# Antibody side chains against a ClpX-type ZB domain protein

The target was a ClpX-type ZB domain-containing protein from Phycisphaerae.

Target sequence: MNEENATPQDFLCDFCEACWGEDRPMVEGHRGSLICGRCLTLAFDALWNRGQGVPRPETEVCIMCLSPNDDPVWISPARDTARICKRCAKQSAVMLERDKDCGWKRPML

Starting antibody Fv, numbered sequentially along each chain: VH: QVQLVQSGAEVKKPGASVKVSCKAFGYNFIDFKMHWVRQAPGQGLEWVGWISALFGQTNYAQKFQGRVTMTRDTSISTAYMELSRLRSDDTAVYYCARPPTRRGPIGIWGQGTMVTVSS VL: DIQMTQSPSSVSASVGDRVTIACRASESIGSDLNWYQQRPGKAPQLLIYAASTLDSGVPSRFSGSGSGTDFTLTINSLQPEDFATYYCQQDSTEPYTFGGGTKLEIK

The predicted pose of the binder on its target:
């Protein structure tokens, strides 16, 4: 729940519910959804490095773009309602790599 | 009381740049993204993009990619939008706006900043 | 990009009238449709979000309906302060896009 006097603990990763912090950067998606760097590492690795994305369930959407596109998704093992599509995983990786204040890098095989 | 106060009107020549500021009052600035929307005289509204106040991350409409830069200074609760290589069709009122809730629609608007580009 | 088409572009009406403004999206946006009121020289003000939910403080004479591609704003019993321009806007997919506006003028 988002309040006007939010604290760092109010910025939870939608994929694992861990708090935002200096060692846990986040990407903000459509309508304020959040993926943290650790979940993004797992999602990017699965989707782009290992080809382990799954078909999106027909009634569900990528929670980062909220679009019913045909991309495969990574579903968080910590929260099975949280999924990110292949395009959003790449866009999120680009966003974190551009952030001059964070050292996040996409995983390599 | 939540309020967004923008910098004053600007007159620019084609090819120049303009930087509009938006100072936030009455809430914790880092808690909400800031949107920018423009409106040419007598025309409708056009979304330019947003900046995450907390993370500094940006997302721009493709039309403005390469010419717009959004920044913020969290120490003074201020967002900025800079538009470069100005053309006469960039003449518009530029608004900053935030959602009333983190996941809500755009709902709280600044007063607007008129930017006029004339040769 | 999702194109938003409003109709009519203008309407003349009298205080007390009922007015209906239509908005159509070029592809399904579910219920991710907002309505804004803009008076001359002023910033837009949010009226309705999620197709049918009134923003706080908005009079009950305003209502919204629709889902998918076809949406309607209805103003019952127009008041003098309702003469303004109205915009629909989708926030389903970036870039967010607005309709062309409907100017509501006093008859």
């Amino acid at each position: 729940m988002n309040e006007e006097n939010a604290t760092p603990q109010d910025f939870l990763c939608d994929f694992c519910e861990a708090c935002w912090g200096e060692d846990r950067p986040m990407v903000e998606g459509h309508r304020g959804s959040l993926i943290c760097g650790r979940c993004l590492t797992l999602a990017f690795d699965a989707l782009w490095n290992r080809g382990q994305g799954v078909p999106r369930p027909e009634t569900e959407v990528c929670i980062m773009c909220l679009s019913p596109n045909d991309d495969p998704v990574w579903i968080s093992p910590a929260r099975d309602t949280a999924r990110i599509c292949k395009r959003c995983a790449k866009q999120s990786a680009v966003m974190l790599e551009r952030d001059k204040d964070c050292g996040w890098k996409r995983p390599m095989l | 009381q939540v309020q967004l106060v923008q910098s004053g009107a600007e007159v620019k020549k084609p090819g120049a740049s303009v930087k509009v500021s938006c100072k936030a009052f009455g809430y914790n600035f880092i808690d909400f993204k800031m949107h920018w929307v423009r409106q040419a005289p007598g025309q409708g509204l056009e979304w330019v993009g947003w900046i995450s106040a907390l993370f500094g991350q940006t997302n721009y409409a493709q039309k403005f990619q390469g010419r717009v830069t959004m920044t913020r200074d969290t120490s003074i609760s201020t967002a900025y939008m800079e538009l470069s290589r100005l053309r006469s069709d960039d003449t518009a009122v530029y608004y900053c706006a935030r959602p009333p809730t983190r996941r809500g629609p755009i709902g709280i608007w600044g007063q607007g900043t008129m930017v006029t580009v004339s040769s | 990009d999702i194109q938003m088409t409003q109709s009519p572009s203008s309407v003349s009406a009298s205080v007390g009238d009922r007015v209906t403004i239509a908005c159509r999206a070029s592809e399904s946006i579910g219920s991710d449709l907002n309505w804004y009121q803009q008076r001359p020289g002023k910033a837009p003000q949010l009226l309705i979000y999620a197709a049918s939910t009134l923003d706080s403080g908005v009079p009950s004479r305003f209502s919204g309906s629709g889902s998918g591609t076809d949406f309607t704003l209805t103003i019952n019993s127009l008041q003098p302060e309702d003469f303004a321009t109205y915009y629909c806007q989708q926030d389903s997919t970036e870039p967010y896009t607005f309709g062309g506006g409907t100017k509501l003028e006093i008859k």

Every structure and every effect on binding described here was predicted by computation, and none was measured.

## The CDR-H2 and CDR-L3 loops

The first variant changed heavy-chain leucine 54 to phenylalanine, in CDR-H2, and ranked better than the starting design. The start had no reliably predicted position on the target, whereas the variant settled with Phe54 against target Pro8, Phe11 and Trp20. A flat aromatic ring probably suited this cluster of rings better than leucine's branched side chain did. The variant became the parent, the best design so far and the one on which the next replacement was made.

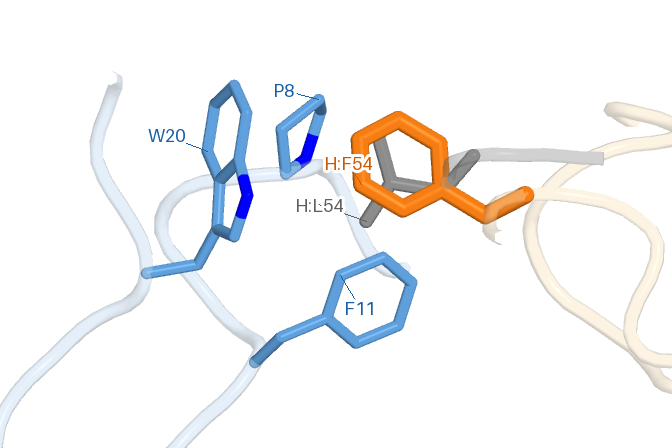
Heavy-chain leucine 54 (gray) to phenylalanine (orange), with target Pro8, Phe11 and Trp20 in blue. These views use one predicted model apiece and draw its polar contacts as dashes; some don't hold up in repeat predictions, and the text doesn't count them.

Changing light-chain aspartate 91 to threonine, in CDR-L3, gave a variant that ranked worse than the parent. Asp91 had formed a salt bridge with target Arg31 and had also hydrogen-bonded to it through its own backbone. With threonine, the antibody's placement became uncertain, so the contacts could not show whether the lost charge or the new branched shape was responsible. The parent kept Asp91.

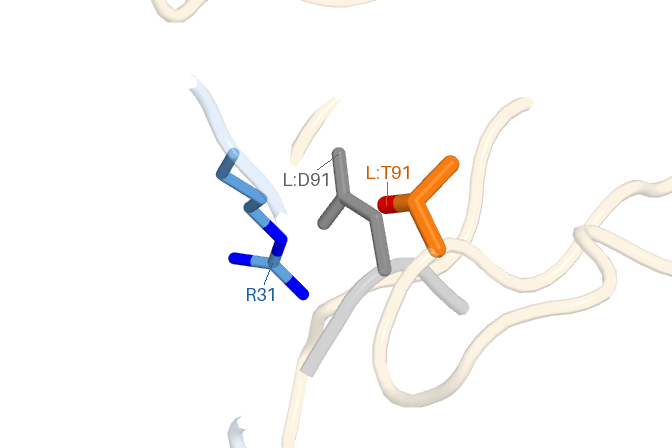
Light-chain aspartate 91 to threonine, beside target Arg31.

In the same loop, light-chain threonine 93 to valine left the ranking about where it was. Thr93 had hydrogen-bonded to the backbone of target Leu66. Valine, similar in shape but without a hydroxyl, only grazed target His30 and Leu66. That hydrogen bond apparently contributed little, and the replacement was not kept.

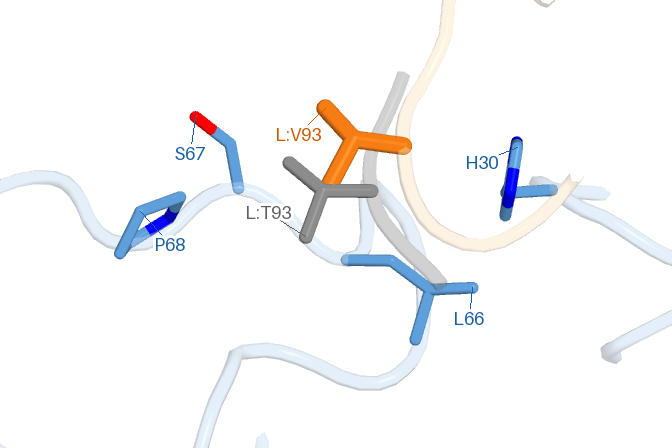
Light-chain threonine 93 to valine, with target His30, Leu66, Ser67 and Pro68.

## Position 102 in CDR-H3

The variant carrying heavy-chain arginine 102 to tyrosine ranked lower. In the parent, Arg102 lay against target Phe11 and hydrogen-bonded to the backbone of target Gly32. Tyrosine can in principle both pack and donate a hydrogen bond, but this variant gave no dependable model of the complex. Its rigid ring may have been unable to follow the path of arginine's flexible chain.

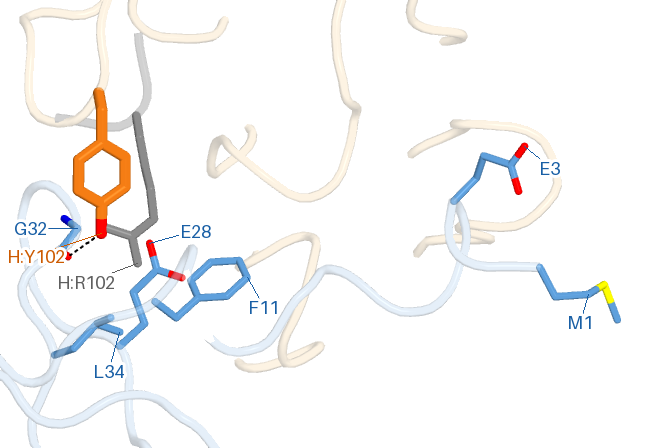
Heavy-chain arginine 102 to tyrosine, among target residues including Glu3, Phe11, Glu28 and Gly32.

Heavy-chain arginine 102 to lysine also ranked below the parent. Lysine retained the charge and the flexibility, yet the arrangement that had included target Phe11 and Gly32 gave way to an uncertain one. Positive charge alone seemed insufficient. Together, the two variants suggested a need for arginine's reach and its flat guanidinium group, which can donate hydrogen bonds in several directions. Arg102 stayed.

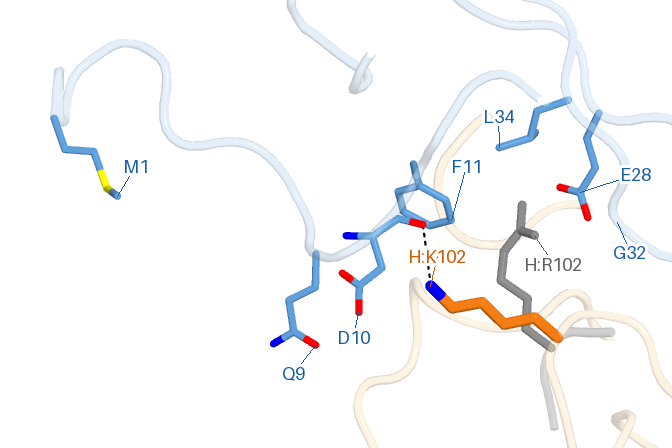
Heavy-chain arginine 102 to lysine, among target residues including Asp10, Phe11, Glu28 and Gly32.

## Along the target from Met26 to Gly32

Back in CDR-H2, heavy-chain glutamine 57 to asparagine ranked higher than the parent. Gln57 had hydrogen-bonded to the target backbone at Met26 and Glu28 while resting against target Val27 and Met95. Asn57, shorter by a methylene, gave up the bond to Met26, kept the other contacts and also packed against Glu28. The shorter amide may have fitted this strand more snugly, with less flexibility to lose, although the contacts did not settle the reason. This variant became the parent, with heavy-chain Phe54 and Asn57 both carried forward.

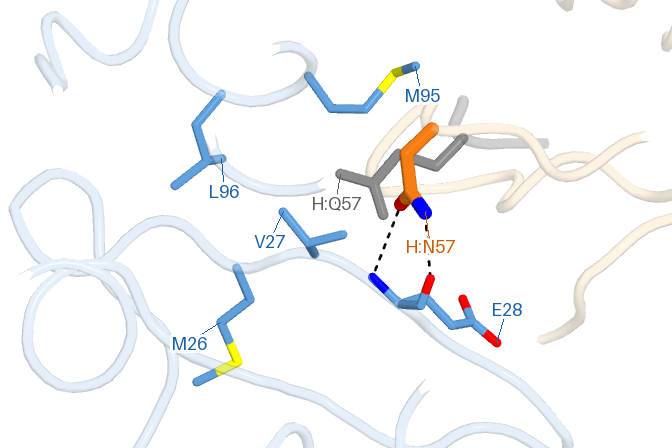
Heavy-chain glutamine 57 to asparagine, with target Met26, Val27, Glu28, Met95 and Leu96.

A variant with heavy-chain tryptophan 50 to glutamine, also in CDR-H2, ranked about level with the parent. Trp50 had leaned on target Glu28 and Gly29, while Gln50 made no lasting contact. Elsewhere, heavy-chain Lys33 gained packing and a hydrogen bond to the backbone at target His30, and heavy-chain Arg102 gained a salt bridge with target Glu28. Light-chain Glu94 lost its hydrogen bond to target His30. The gains and losses may have roughly cancelled, and Trp50 was retained.

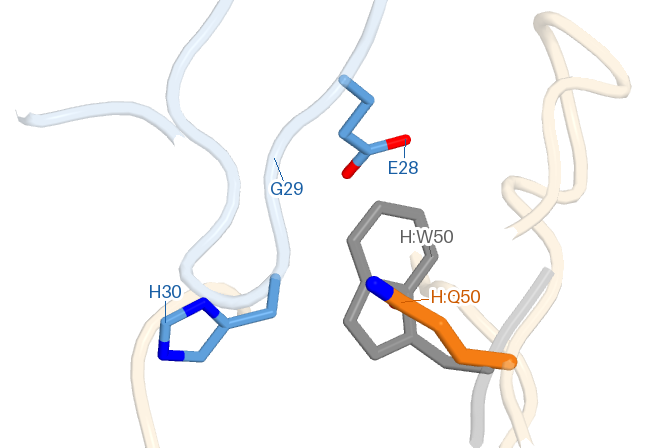
Heavy-chain tryptophan 50 to glutamine, next to target Glu28, Gly29 and His30.

Light-chain aspartate 91 to serine ranked about the same as the parent. In this parent, Asp91 formed a salt bridge with target Arg31, and its backbone hydrogen-bonded to target His30. Ser91 had only a hydrogen bond from its backbone to Arg31. The salt bridge therefore looked dispensable, and threonine's earlier drop may have come from its branching, though the two replacements were made on different parents. Serine was not carried forward.

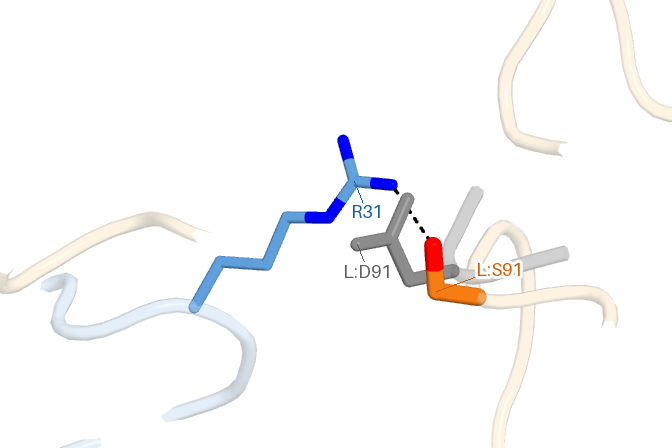
Light-chain aspartate 91 to serine, beside target Arg31.

With heavy-chain asparagine 57 to aspartate, the design ranked far worse. Asn57 had nestled against target Val27, Glu28 and Met95 and hydrogen-bonded to the Glu28 backbone, but the aspartate variant could not be placed with confidence. Aspartate has nearly the same shape as asparagine, yet it lacks the amide donor that asparagine and glutamine share. It would also bring a negative charge close to target Glu28. Either effect could have caused the drop, and Asn57 stayed.

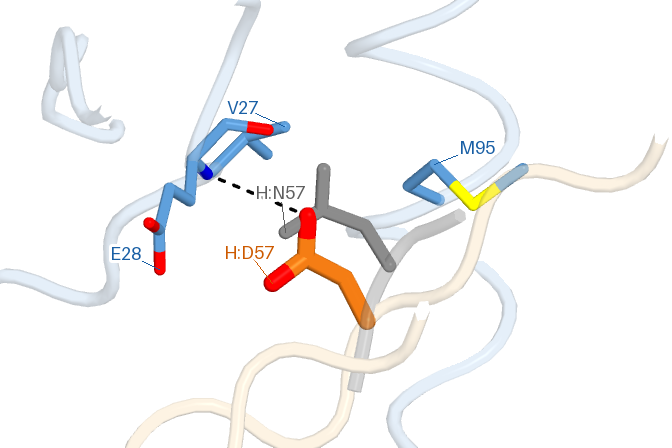
Heavy-chain asparagine 57 to aspartate, with target Val27, Glu28 and Met95.

In CDR-H3, heavy-chain arginine 103 to histidine made no clear difference to the ranking. Arginine's salt bridge with target Asp14 disappeared. Histidine instead hydrogen-bonded to the backbone of target Arg31 and sat against target Gly32, which may have made up for the loss. The parent kept Arg103.

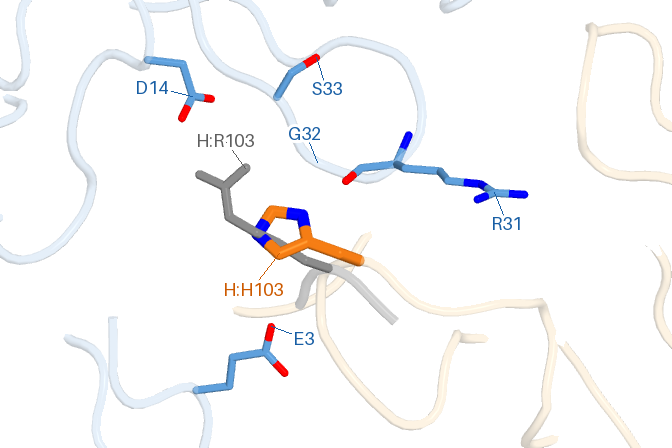
Heavy-chain arginine 103 to histidine, with target Glu3, Asp14, Arg31, Gly32 and Ser33.

## CDR-H2 and CDR-H1 around target Phe11

Changing heavy-chain phenylalanine 55 to methionine, in CDR-H2, ranked the design far lower. Phe55 had occupied a hydrophobic patch formed by target Phe11, Trp20, Met26 and Leu34, and with methionine no convincing complex emerged. Because methionine is also hydrophobic, the patch probably depended on the broad, rigid shape of the ring as well. The replacement was dropped.

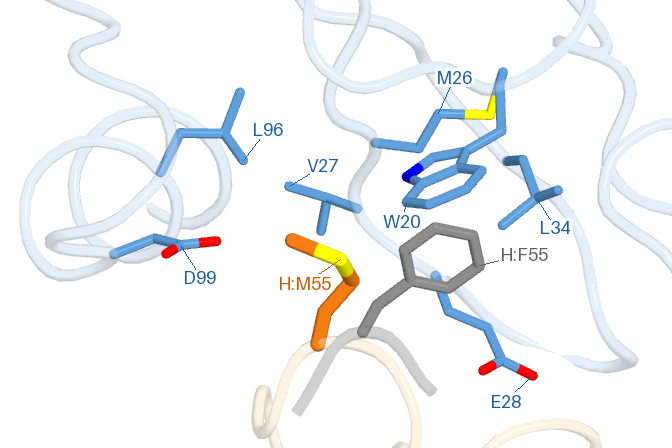
Heavy-chain phenylalanine 55 to methionine, among target residues including Trp20, Met26 and Leu34.

In CDR-H1, heavy-chain aspartate 31 to tryptophan ranked far better than the parent. Asp31 had only brushed target Phe11. Trp31 spread across target Met1, Glu3, Ala6, Asp10 and Phe11, and hydrogen-bonded to Glu3. Other heavy-chain residues gained contacts too: Asn28 hydrogen-bonded to the backbone of target Ala6, Phe32 met target Glu3, and Trp50 reached target Leu66.

The target's acidic N-terminal stretch was probably a poor partner for a small, negatively charged side chain. The indole offered it a wide, neutral surface and an NH donor. This variant became the parent, adding heavy-chain Trp31 to Phe54 and Asn57.

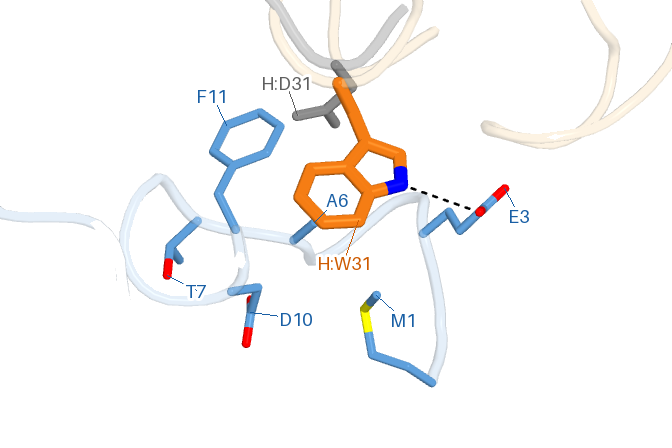
Heavy-chain aspartate 31 to tryptophan, with target Met1, Glu3, Ala6, Thr7, Asp10 and Phe11.

Heavy-chain phenylalanine 55 to tyrosine ranked far worse than this parent. Phe55 had still been seated among target Phe11, Trp20, Met26 and Leu34, and adding a hydroxyl left the antibody without a well-defined position. The hydroxyl may have crowded the patch or been buried without a hydrogen-bond partner. Taken with the methionine variant, this pointed to a need for a fully nonpolar ring, and Phe55 remained.

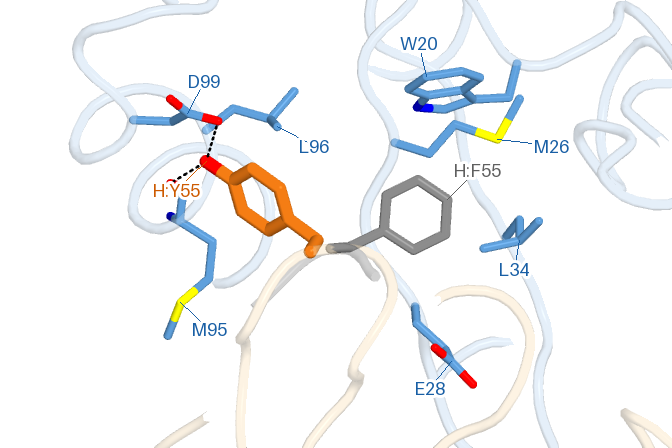
Heavy-chain phenylalanine 55 to tyrosine, among target residues including Trp20, Met26, Leu34 and Met95.

The variant with heavy-chain tryptophan 31 to phenylalanine ranked lower. The smaller ring still covered target Glu3, Ala6 and Phe11, but it lost Met1, Asp10 and the hydrogen bond to Glu3. Farther away, heavy-chain Trp50 and Asn59 lost their contacts with target Leu66, while heavy-chain Arg103 came to rest against target Arg31. Phenylalanine seemed to supply only part of what the indole had, and it was not adopted.

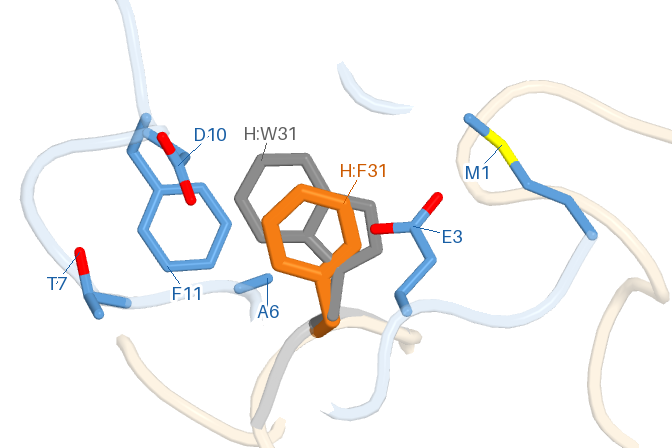
Heavy-chain tryptophan 31 to phenylalanine, with target Met1, Glu3, Ala6, Asp10 and Phe11.

Heavy-chain tryptophan 31 to tyrosine likewise ranked worse than the parent. Tyr31 reached only target Glu3, Ala6 and Phe11, and its hydroxyl did not reproduce the indole's hydrogen bond. Heavy-chain Trp50 and Asn59 again let go of target Leu66, although light-chain Tyr96 gained a hydrogen bond to target His30. The size of the ring and the placement of its donor may both have mattered, and Trp31 stayed.

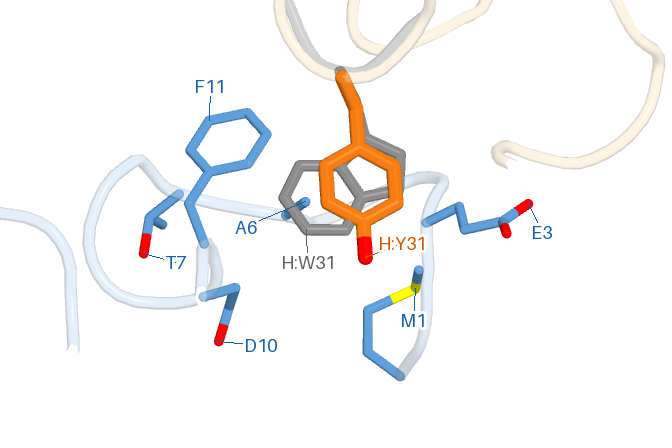
Heavy-chain tryptophan 31 to tyrosine, with target Met1, Glu3, Ala6, Asp10 and Phe11.

Changing heavy-chain tryptophan 31 to asparagine gave a variant that ranked far lower. Of tryptophan's broad footprint, only a glancing contact with target Phe11 remained, and the same heavy-chain contacts with target Leu66 were lost. New contacts elsewhere did not compensate: heavy-chain Arg102 and Arg103 met target Leu34 and Arg31, respectively, and light-chain Tyr96 hydrogen-bonded to target His30. Since asparagine is neutral, tryptophan's advantage over aspartate probably owed more to its large surface than to removal of the charge. The parent was left unchanged.

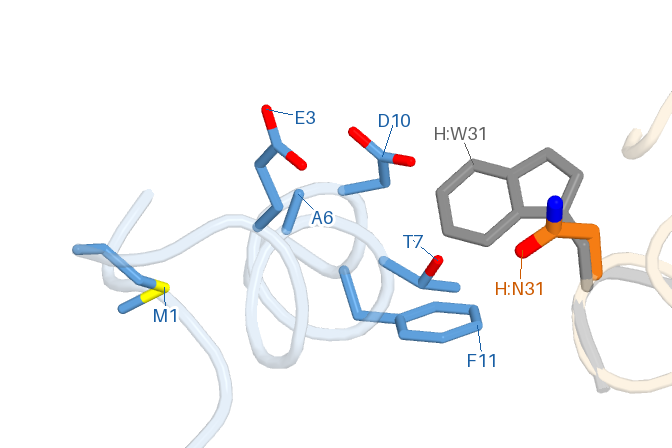
Heavy-chain tryptophan 31 to asparagine, with target Met1, Glu3, Ala6, Asp10 and Phe11.

## The whole interface

The best design overall carried three heavy-chain replacements: leucine 54 to phenylalanine, glutamine 57 to asparagine and aspartate 31 to tryptophan. It ranked far better than the start, and its interface was predicted with confidence.

Final sequence: VH: QVQLVQSGAEVKKPGASVKVSCKAFGYNFIWFKMHWVRQAPGQGLEWVGWISAFFGNTNYAQKFQGRVTMTRDTSISTAYMELSRLRSDDTAVYYCARPPTRRGPIGIWGQGTMVTVSS VL: DIQMTQSPSSVSASVGDRVTIACRASESIGSDLNWYQQRPGKAPQLLIYAASTLDSGVPSRFSGSGSGTDFTLTINSLQPEDFATYYCQQDSTEPYTFGGGTKLEIK

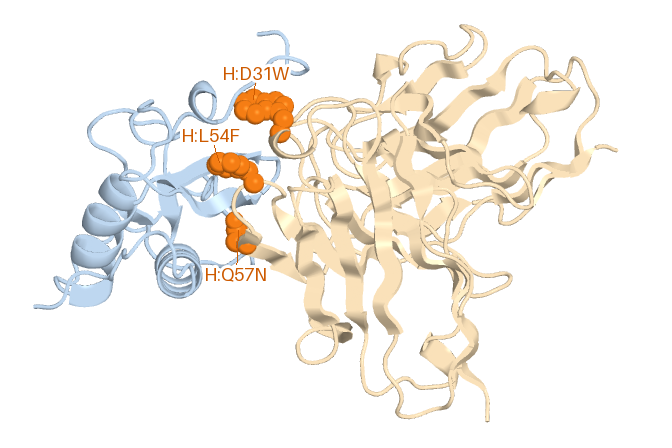
The final complex, with the target in pale blue, the antibody in pale orange and the side chains that differ from the start as orange spheres.

Above all, the predictions favored heavy-chain aromatic rings around target Phe11. Position 31 did best with tryptophan, which covered the target's N-terminal stretch more fully than smaller rings did. Position 54 preferred phenylalanine to leucine, and position 55 called for phenylalanine in its hydrophobic patch. Beside these rings, the predictions favored a short, neutral amide at heavy-chain position 57, bonded to the target's backbone. They also favored arginine at heavy-chain position 102, which in the final model touched target Phe11 and Gly32 and formed a salt bridge with target Glu28.

Heavy-chain positions 50 and 103 and light-chain positions 91 and 93 each tolerated a replacement, even when it removed a salt bridge, a hydrogen bond or a packing surface. For predicted binding, the choices to avoid were threonine at light-chain position 91 and, in the heavy chain, a small polar residue at 31, methionine or tyrosine at 55, aspartate at 57, and lysine or tyrosine at 102.